Client: What surface does this minibinder cover on its target, a DUF600 domain-containing protein from Comamonadaceae?

Target: MGHFDELLPQAGDLLTQVLRSALQEIQLPPQWSKLILIGEYDGCGGMGGFAFDAQGKAHAVAPRGGHTLELLEQLAQAMAQDSPTGSPWLACLLRLGSDGRFGAQFEYEDSQRWAITPANRAQRVAEFAAMPV

Starting binder: MKSLKFKIGDVEIEFKVDPEKNRALIKFKQKKKSRTLLIFNGKFKVIKTADDPEAAKAQAYSVLQKAISIVKKKLKLDKLDLEASDFDITVEKR

Predicted starting complex, target first:
């Protein structure tokens, strides 16, 4: 039986708080089914993404308050303490279903892995629409 | 009044804040295109028209909130009652 690393309880709790805060600070379409949020950490948190409605239409969204970004910074700092190099991740992809299921991916090397730009927006929307929670 | 100049991506930001009057003025500048957003206690300014207004609006809120958070942190104004939600940003279809 191998040793398997998982999120420490503090990081797991912070991730839940980030998602809960995001739901309070984002204006969501009334019938959203999936929320994809790209978080960035470069010494200060940033976040934006898409809410997908029941028809599969993507709605660009972002938190409109600072509490989600503060929690995101705390999450990055907590996870850095548990990383082999002591380095925080540079980007994260957060997935949340309207049924409460959620998942996360963290990127430690490529800050642009999930970056959303005007040039790549259509590609990102298709990618995130196909992504399961 | 306190002032801070910084960048988010390729957007240069000058943020001026008067914490006693709970008032801020924010200027945006991007390389070959200069644009100023003047924000004053819930006052808003139509940023511009865009091909995708919903995407442009979300991007504007994301940049604004990150800028506010940077200012609060660097100027030690954590009690300043100013968030992106205090601004009503409208973008019209081009």
């Amino acid at each position: 039986m191998g040793h398997f690393d998982e999120l420490l309880p503090q990081a797991g709790d912070l991730l839940t708080q980030v998602l809960r805060s995001a739901l309070q600070e984002i204006q969501l379409p009334p019938q959203w089914s999936k929320l994809i949020l790209i978080g960035e950490y470069d010494g200060c948190g940033g976040m934006g993404g898409f809410a997908f409605d029941a028809q599969g239409k993507a709605h660009a969204v972002a938190p409109r308050g600072g509490h989600t970004l503060e929690l995101l910074e705390q999450l990055a700092q907590a996870m850095a303490q548990d990383s082999p190099t002591g380095s925080p991740w540079l980007a994260c992809l957060l997935r949340l279903g309207s049924d409460g299921r959620f998942g996360a991916q963290f990127e430690y090397e490529d800050s642009q892995r999930w970056a959303i730009t005007p040039a790549n927006r259509a590609q990102r929307v298709a990618e995130f629409a196909a992504m399961p929670v | 009044m306190k002032s801070l100049k910084f960048k988010i991506g390729d957007v240069e930001i000058e943020f001026k804040v008067d914490p006693e009057k709970n008032r801020a003025l924010i200027k945006f500048k991007q390389k070959k295109k200069s644009r100023t957003l003047l924000i004053f206690n819930g006052k808003f300014k139509v940023i511009k028209t865009a091909d995708d207004p919903e995407a442009a609006k979300a991007q504007a809120y994301s940049v604004l909130q990150k800028a506010i958070s940077i200012v609060k942190k660097k100027l030690k104004l954590d009690k300043l009652d100013l968030e992106a939600s205090d601004f009503d940003i409208t973008v019209e279809k081009r």

Consultant: It covers a patch of strands, glycine-rich loops and helix edges, using its first helix and a later loop. All structures and binding effects here come from computation, not measurement. Each round mutates the best design so far, called the reference.

Client: Binder Ala58 rests on target Ala60 and Val61, and binder Ile70 on target Cys44. Is Ala58Leu with Ile70Tyr favourable?

Consultant: No, it is predicted to be very unfavourable. No reliable bound arrangement emerges. Larger side chains may crowd the helix off the surface, but neither mutation is tested alone.

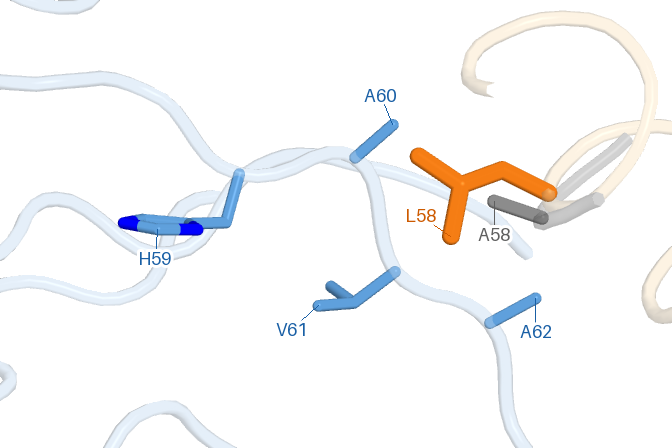
Ala58Leu is overlaid on the reference pose, old side chain gray and new orange, with target His59 to Ala62 in blue. These views use one predicted model apiece and draw its polar contacts as dashes; the description keeps to bonds found in a majority of the models.

Client: Binder Glu54 hydrogen-bonds to target His59, and binder Ser62 to the backbone of target Met47. How would Glu54Val with Ser62Gly change the interaction?

Consultant: It would be expected to weaken it greatly. The binder's placement becomes uncertain. Neither replacement can make those side-chain bonds, and glycine may loosen the helix.

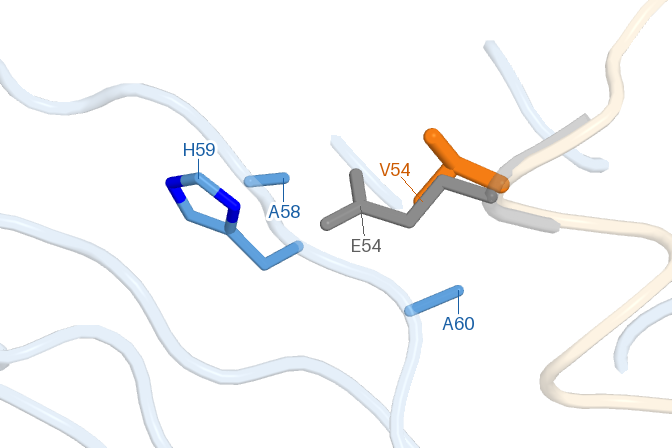
Glu54Val is overlaid on the reference pose near target Ala58, His59 and Ala60.

Client: Binder Ser69 grazes target Gly66 and Leu69, while binder Glu83 lies against target Gly65 and bonds to the Gly66 backbone. Can Ser69Arg, Ile70Val and Glu83Asp together out-bind the reference?

Consultant: No, the variant falls far short in the prediction. There is no dependable complex whose contacts could explain why.

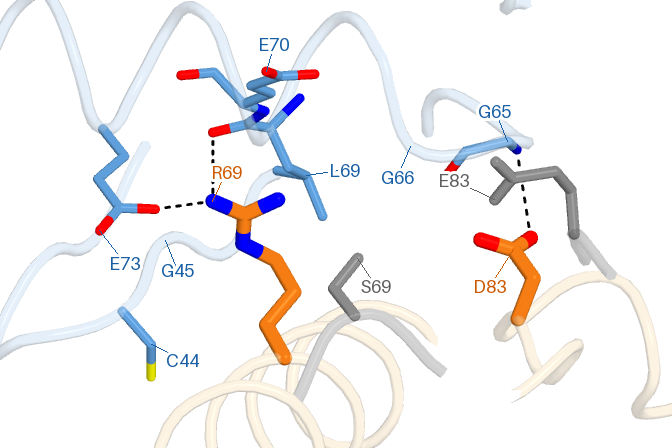
Ser69Arg and Glu83Asp appear with target Gly65, Gly66, Leu69, Glu70 and Glu73.

Client: Glu54Asn changes the partner of target His59, and Tyr61Phe a ring lying against target Arg64. Is that stronger, weaker or no change?

Consultant: Much weaker, as modelled, with no settled pose. Losing the acid's charge and reach, or the ring's hydroxyl, could be responsible.

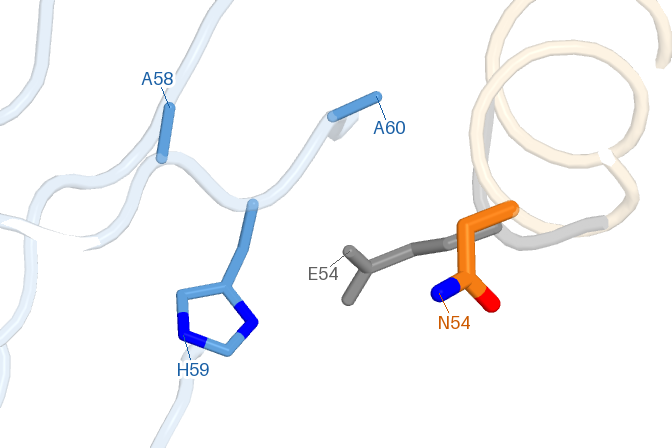
Glu54Asn is overlaid on the reference pose near target His59.

Client: Binder Gln65 lies along target Arg64 to Gly66 and bonds to the Gly65 backbone. Does Gln65Tyr with Tyr61Phe make a weaker binder or a stronger one?

Consultant: A far weaker one, by prediction. The docking is unresolved; a rigid ring may suit this loop's backbone less well than an amide.

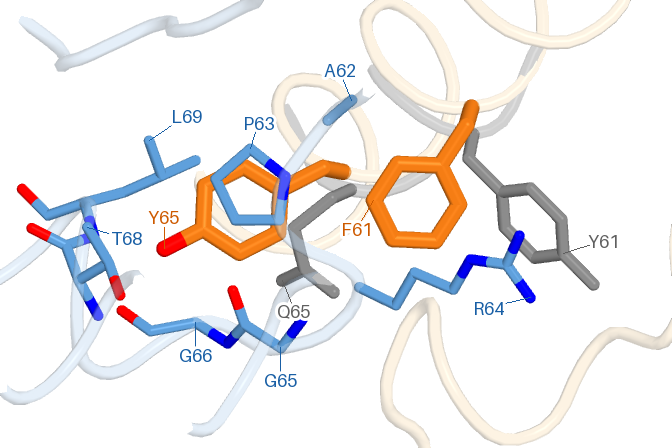
Gln65Tyr and Tyr61Phe are overlaid on the reference pose along target Ala62 to Gly66.

Client: Are Tyr61Gln, Gln65Tyr and Ile70Tyr favourable, at the contacts with the target's Arg64 loop and Cys44?

Consultant: No, the computed effect is strongly unfavourable. No convincing complex forms, perhaps because one useful ring goes while others arrive where room is limited.

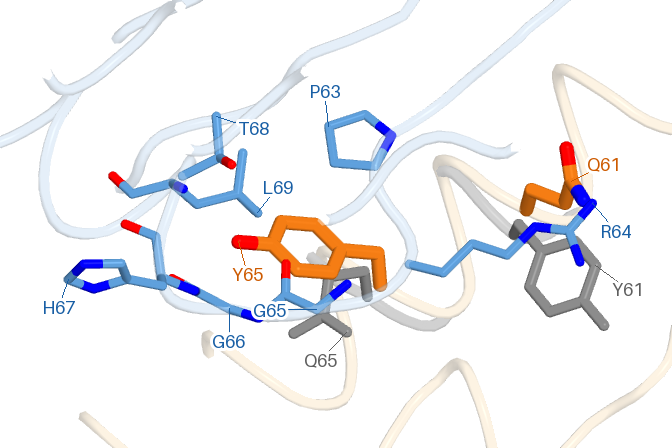
Gln65Tyr and Tyr61Gln are overlaid on the reference pose along target Pro63 to Leu69.

Client: How would Tyr61Arg, Ser62Arg and Gln65Val change binding, where the old residues meet that loop and target Met47?

Consultant: They are predicted to weaken it sharply, leaving the pose in doubt. Target Arg64 may repel the added positive charge, and valine has no side-chain hydrogen bond to offer.

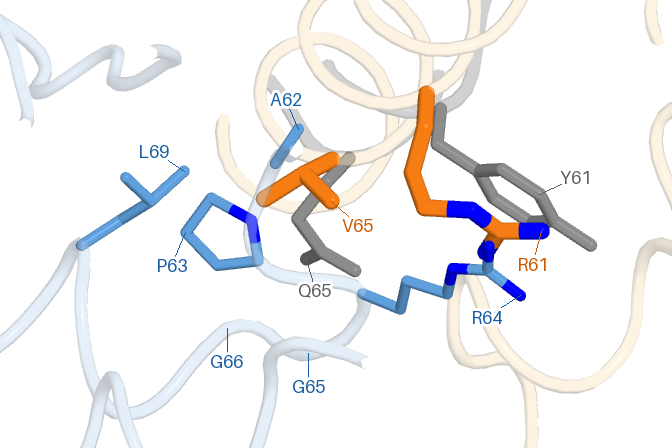
Gln65Val and Tyr61Arg are overlaid on the reference pose around target Arg64 and Gly65.

Client: Binder Lys57 sits near the like charge of target Arg64. Binder Lys73 bonds to the target's Gly43 backbone and forms a salt bridge with its Glu73. Can Lys57Thr with Lys73Leu beat the reference?

Consultant: No, its modelled binding falls far short, with no trustworthy placement. Losing the polar links of Lys73 may outweigh any relief from repulsion.

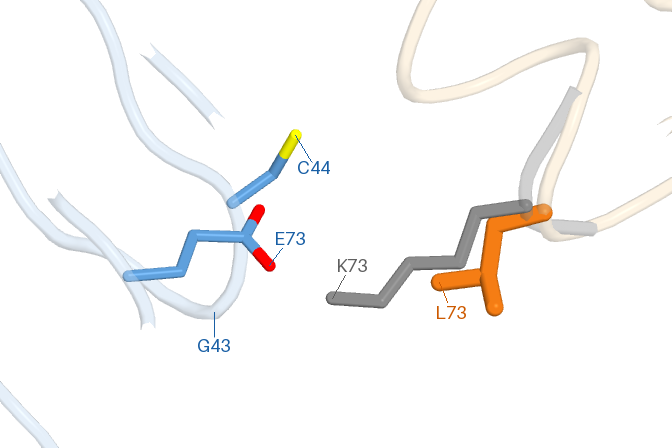
Lys73Leu is overlaid on the reference pose beside target Gly43, Cys44 and Glu73.

Client: Binder Asp52 brushes target Arg121, and binder Lys73 and Glu83 bond to target glycines. Where do Asp52Arg, Lys73Val and Glu83Leu fall: stronger, weaker or unchanged?

Consultant: Far weaker, the prediction says. The complex is poorly defined, plausibly because hydrocarbon side chains cannot replace those bonds.

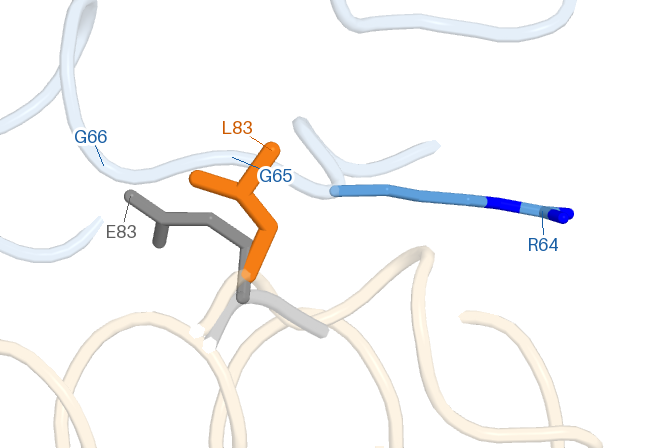
Glu83Leu is overlaid on the reference pose by target Arg64, Gly65 and Gly66.

Client: Lys57Tyr, Gln65Ser and Ile70Thr replace neighbours of target Arg64, Gly65 and Cys44. Does binding weaken, hold or strengthen?

Consultant: It is expected to weaken greatly, and no clear pose remains. Serine may be too short to reach the loop, and threonine too polar for its packing site.

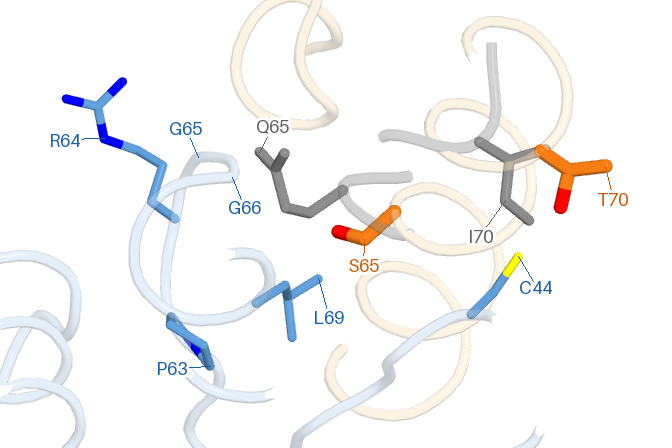
Gln65Ser and Ile70Thr appear with target Cys44 and Pro63 to Gly66.

Client: Is Lys57Gln with Tyr61Phe favourable, given that both old residues flank target Arg64?

Consultant: No, it is computed to be very unfavourable, with uncertain docking. Every Tyr61Phe variant has fared badly, so the hydroxyl may matter, though that mutation never comes alone.

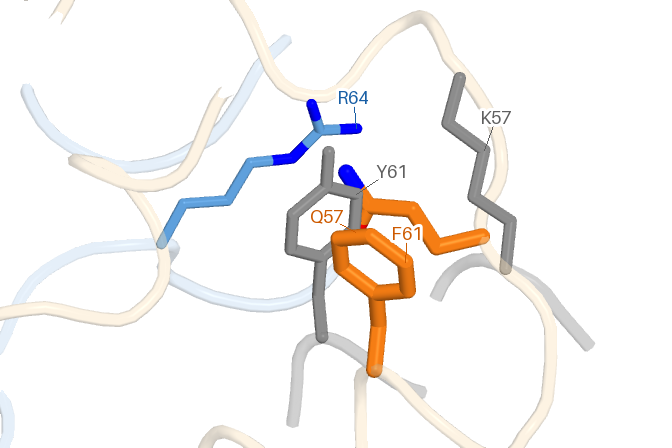
Tyr61Phe and Lys57Gln are overlaid on the reference pose beside target Arg64.

Client: How would Gln65Asn, Ser69Arg and Glu83Asp change the interaction? All three old residues touch the target around Gly66.

Consultant: They are predicted to strengthen it, and this becomes the reference. Binder Asn65 bonds to the backbones of target Pro63 and Gly65 and leans on target Leu69. Binder Arg69 lies across target Leu69 and Glu70 and forms a salt bridge with target Glu73. Binder Asp83 keeps the glutamate's contacts.

Elsewhere, binder Lys73 gains contact with target Cys44, while binder Ala55 loses target Arg121. Target Arg64 also loses its backbone bond with binder Ala84 and its packing against binder Ser85. Since Ser69Arg and Glu83Asp fared badly alongside Ile70Val, the shorter amide at position 65 may be what lets them fit.

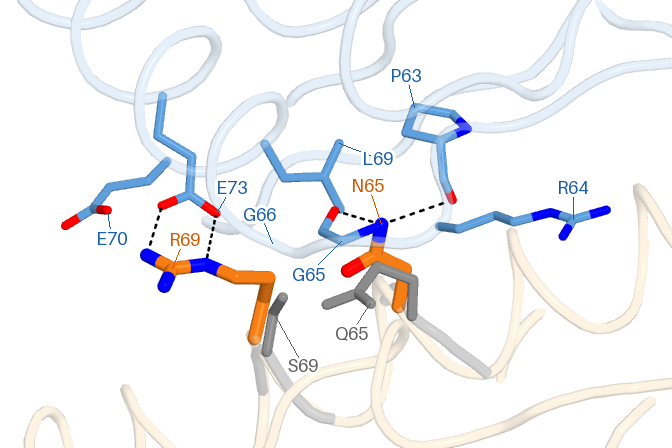
Gln65Asn and Ser69Arg appear with target Pro63, Gly65, Leu69, Glu70 and Glu73.

Client: Binder Gln30, on a strand, has no lasting target contact, and binder Ile70 still meets target Cys44. Can Gln30Tyr with Ile70Val out-bind the new reference?

Consultant: Yes, in the prediction it can, and both mutations carry forward. Binder Val70 keeps the Cys44 contact, Tyr30 stays off the interface, and Ala84 stops resting on target Arg64. These contacts don't explain the gain or show which mutation earns it.

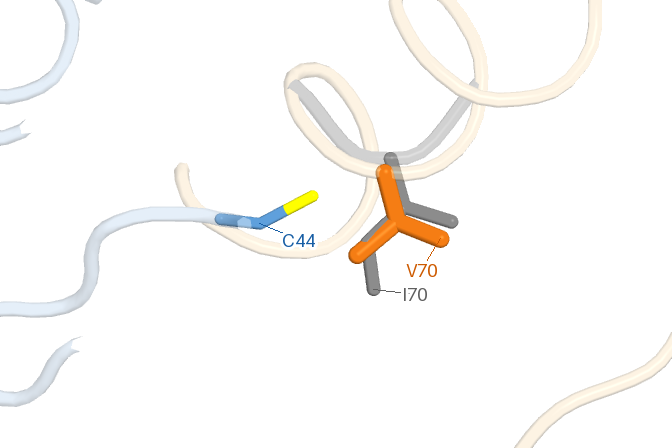
Ile70Val appears beside target Cys44.

Client: Phe28Ile and Ile47Glu alter binder strand residues that don't engage the target. Stronger, weaker or no change?

Consultant: Much weaker, as computed, with no reliable pose. The mutations may disturb the fold that supports the binding helix.

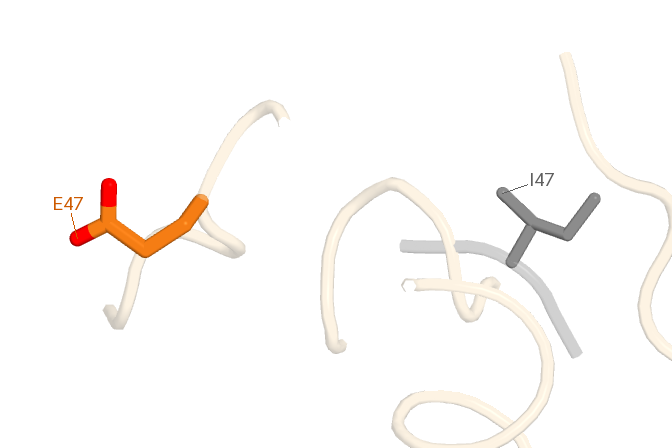
Ile47Glu is overlaid on the reference pose, with no target residue close enough to draw.

Client: Binder Val46, on a strand, and Leu80, in a loop, also lack persistent target contacts. Does Val46Ile with Leu80Met make a weaker binder or a stronger one?

Consultant: A far weaker one, by prediction. Neither new residue engages the target, so contacts give no explanation; altered internal packing is a possibility.

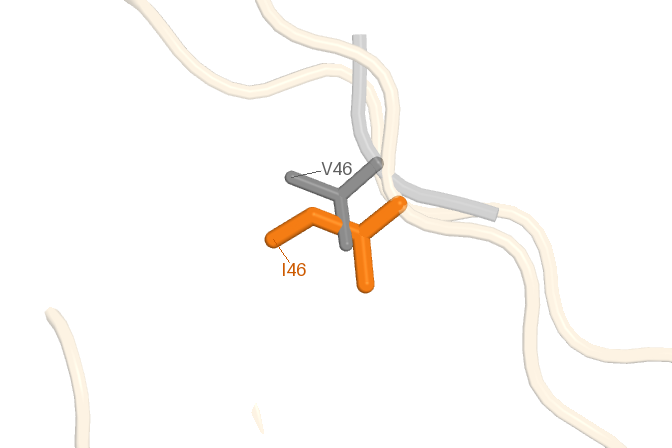
Val46Ile appears with no target residue close enough to draw.

Client: Binder Lys29 and Ser34 sit on strands off the interface, and Ser62 bonds to target Met47. Are Lys29Ile, Ser34Lys and Ser62Ala favourable?

Consultant: They are predicted to be about neutral, so the reference stays. Binder Ala62 only brushes target Met47 and Ala62. The serine's hydrogen bond may be dispensable, unless the other mutations compensate.

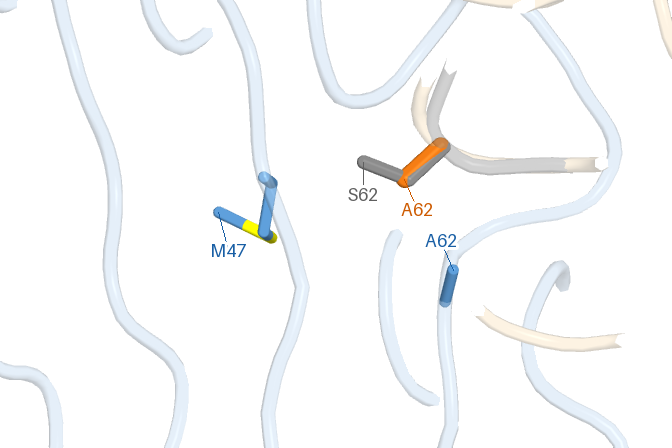
Ser62Ala appears with target Met47 and Ala62.

Client: Binder Asn65 holds target Pro63 and Gly65, binder Lys73 meets target Gly43, Cys44 and Glu73, and binder Ser85 shares a backbone bond with target Arg64. How would Asn65Met, Lys73Tyr and Ser85Asp change things?

Consultant: They would be expected to weaken binding severely. No credible complex remains, probably because the amide's bonds and the lysine's salt bridge go together.

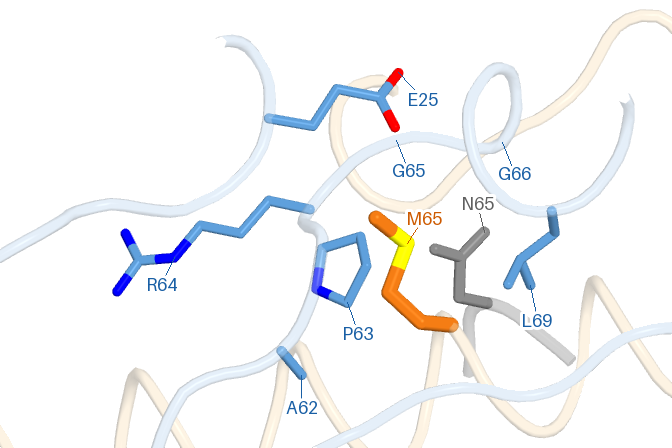
Asn65Met is overlaid on the reference pose near target Pro63, Gly65 and Leu69.

Client: Which design comes out best overall?

Consultant: The one carrying Gln30Tyr, Gln65Asn, Ser69Arg, Ile70Val and Glu83Asp. It is predicted to bind far better than the start, with a confidently modelled interface.

Final binder: MKSLKFKIGDVEIEFKVDPEKNRALIKFKYKKKSRTLLIFNGKFKVIKTADDPEAAKAQAYSVLNKAIRVVKKKLKLDKLDLDASDFDITVEKR

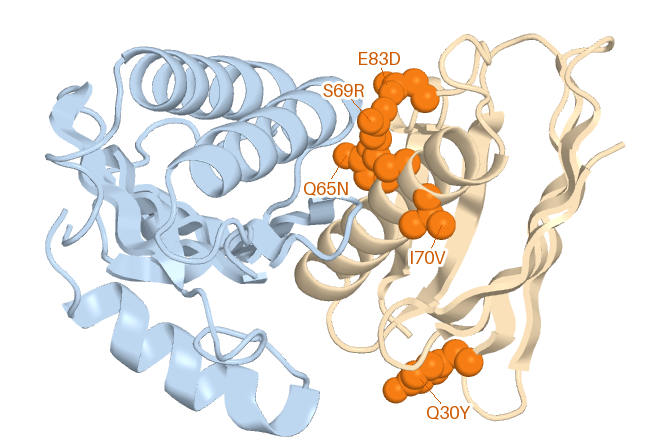
The final complex shows the target in pale blue and the binder in pale orange, with mutated side chains as orange spheres.

Client: What does this target want from a binder?

Consultant: The predictions favour polar groups that reach its loop backbones: a short amide at binder position 65 for target Pro63 and Gly65, and an acid at 83 for target Gly66. They also favour long positive side chains at binder 69 and 73, both pairing with target Glu73.

Around these, the best design keeps binder Lys66 by target Asp42, binder Glu54 on target His59 and binder Tyr61 against target Arg64. It has small residues at 58 and 62, and a compact hydrophobic one at 70 for target Cys44.

The predictions disfavour variants with bulk at binder 58, 62 or 70, aromatic or hydrophobic replacements at 65 or 73, or no tyrosine at 61. Even mild changes away from the interface can be costly. Every round combines mutations, so these preferences are inferences that may depend on the surrounding sequence.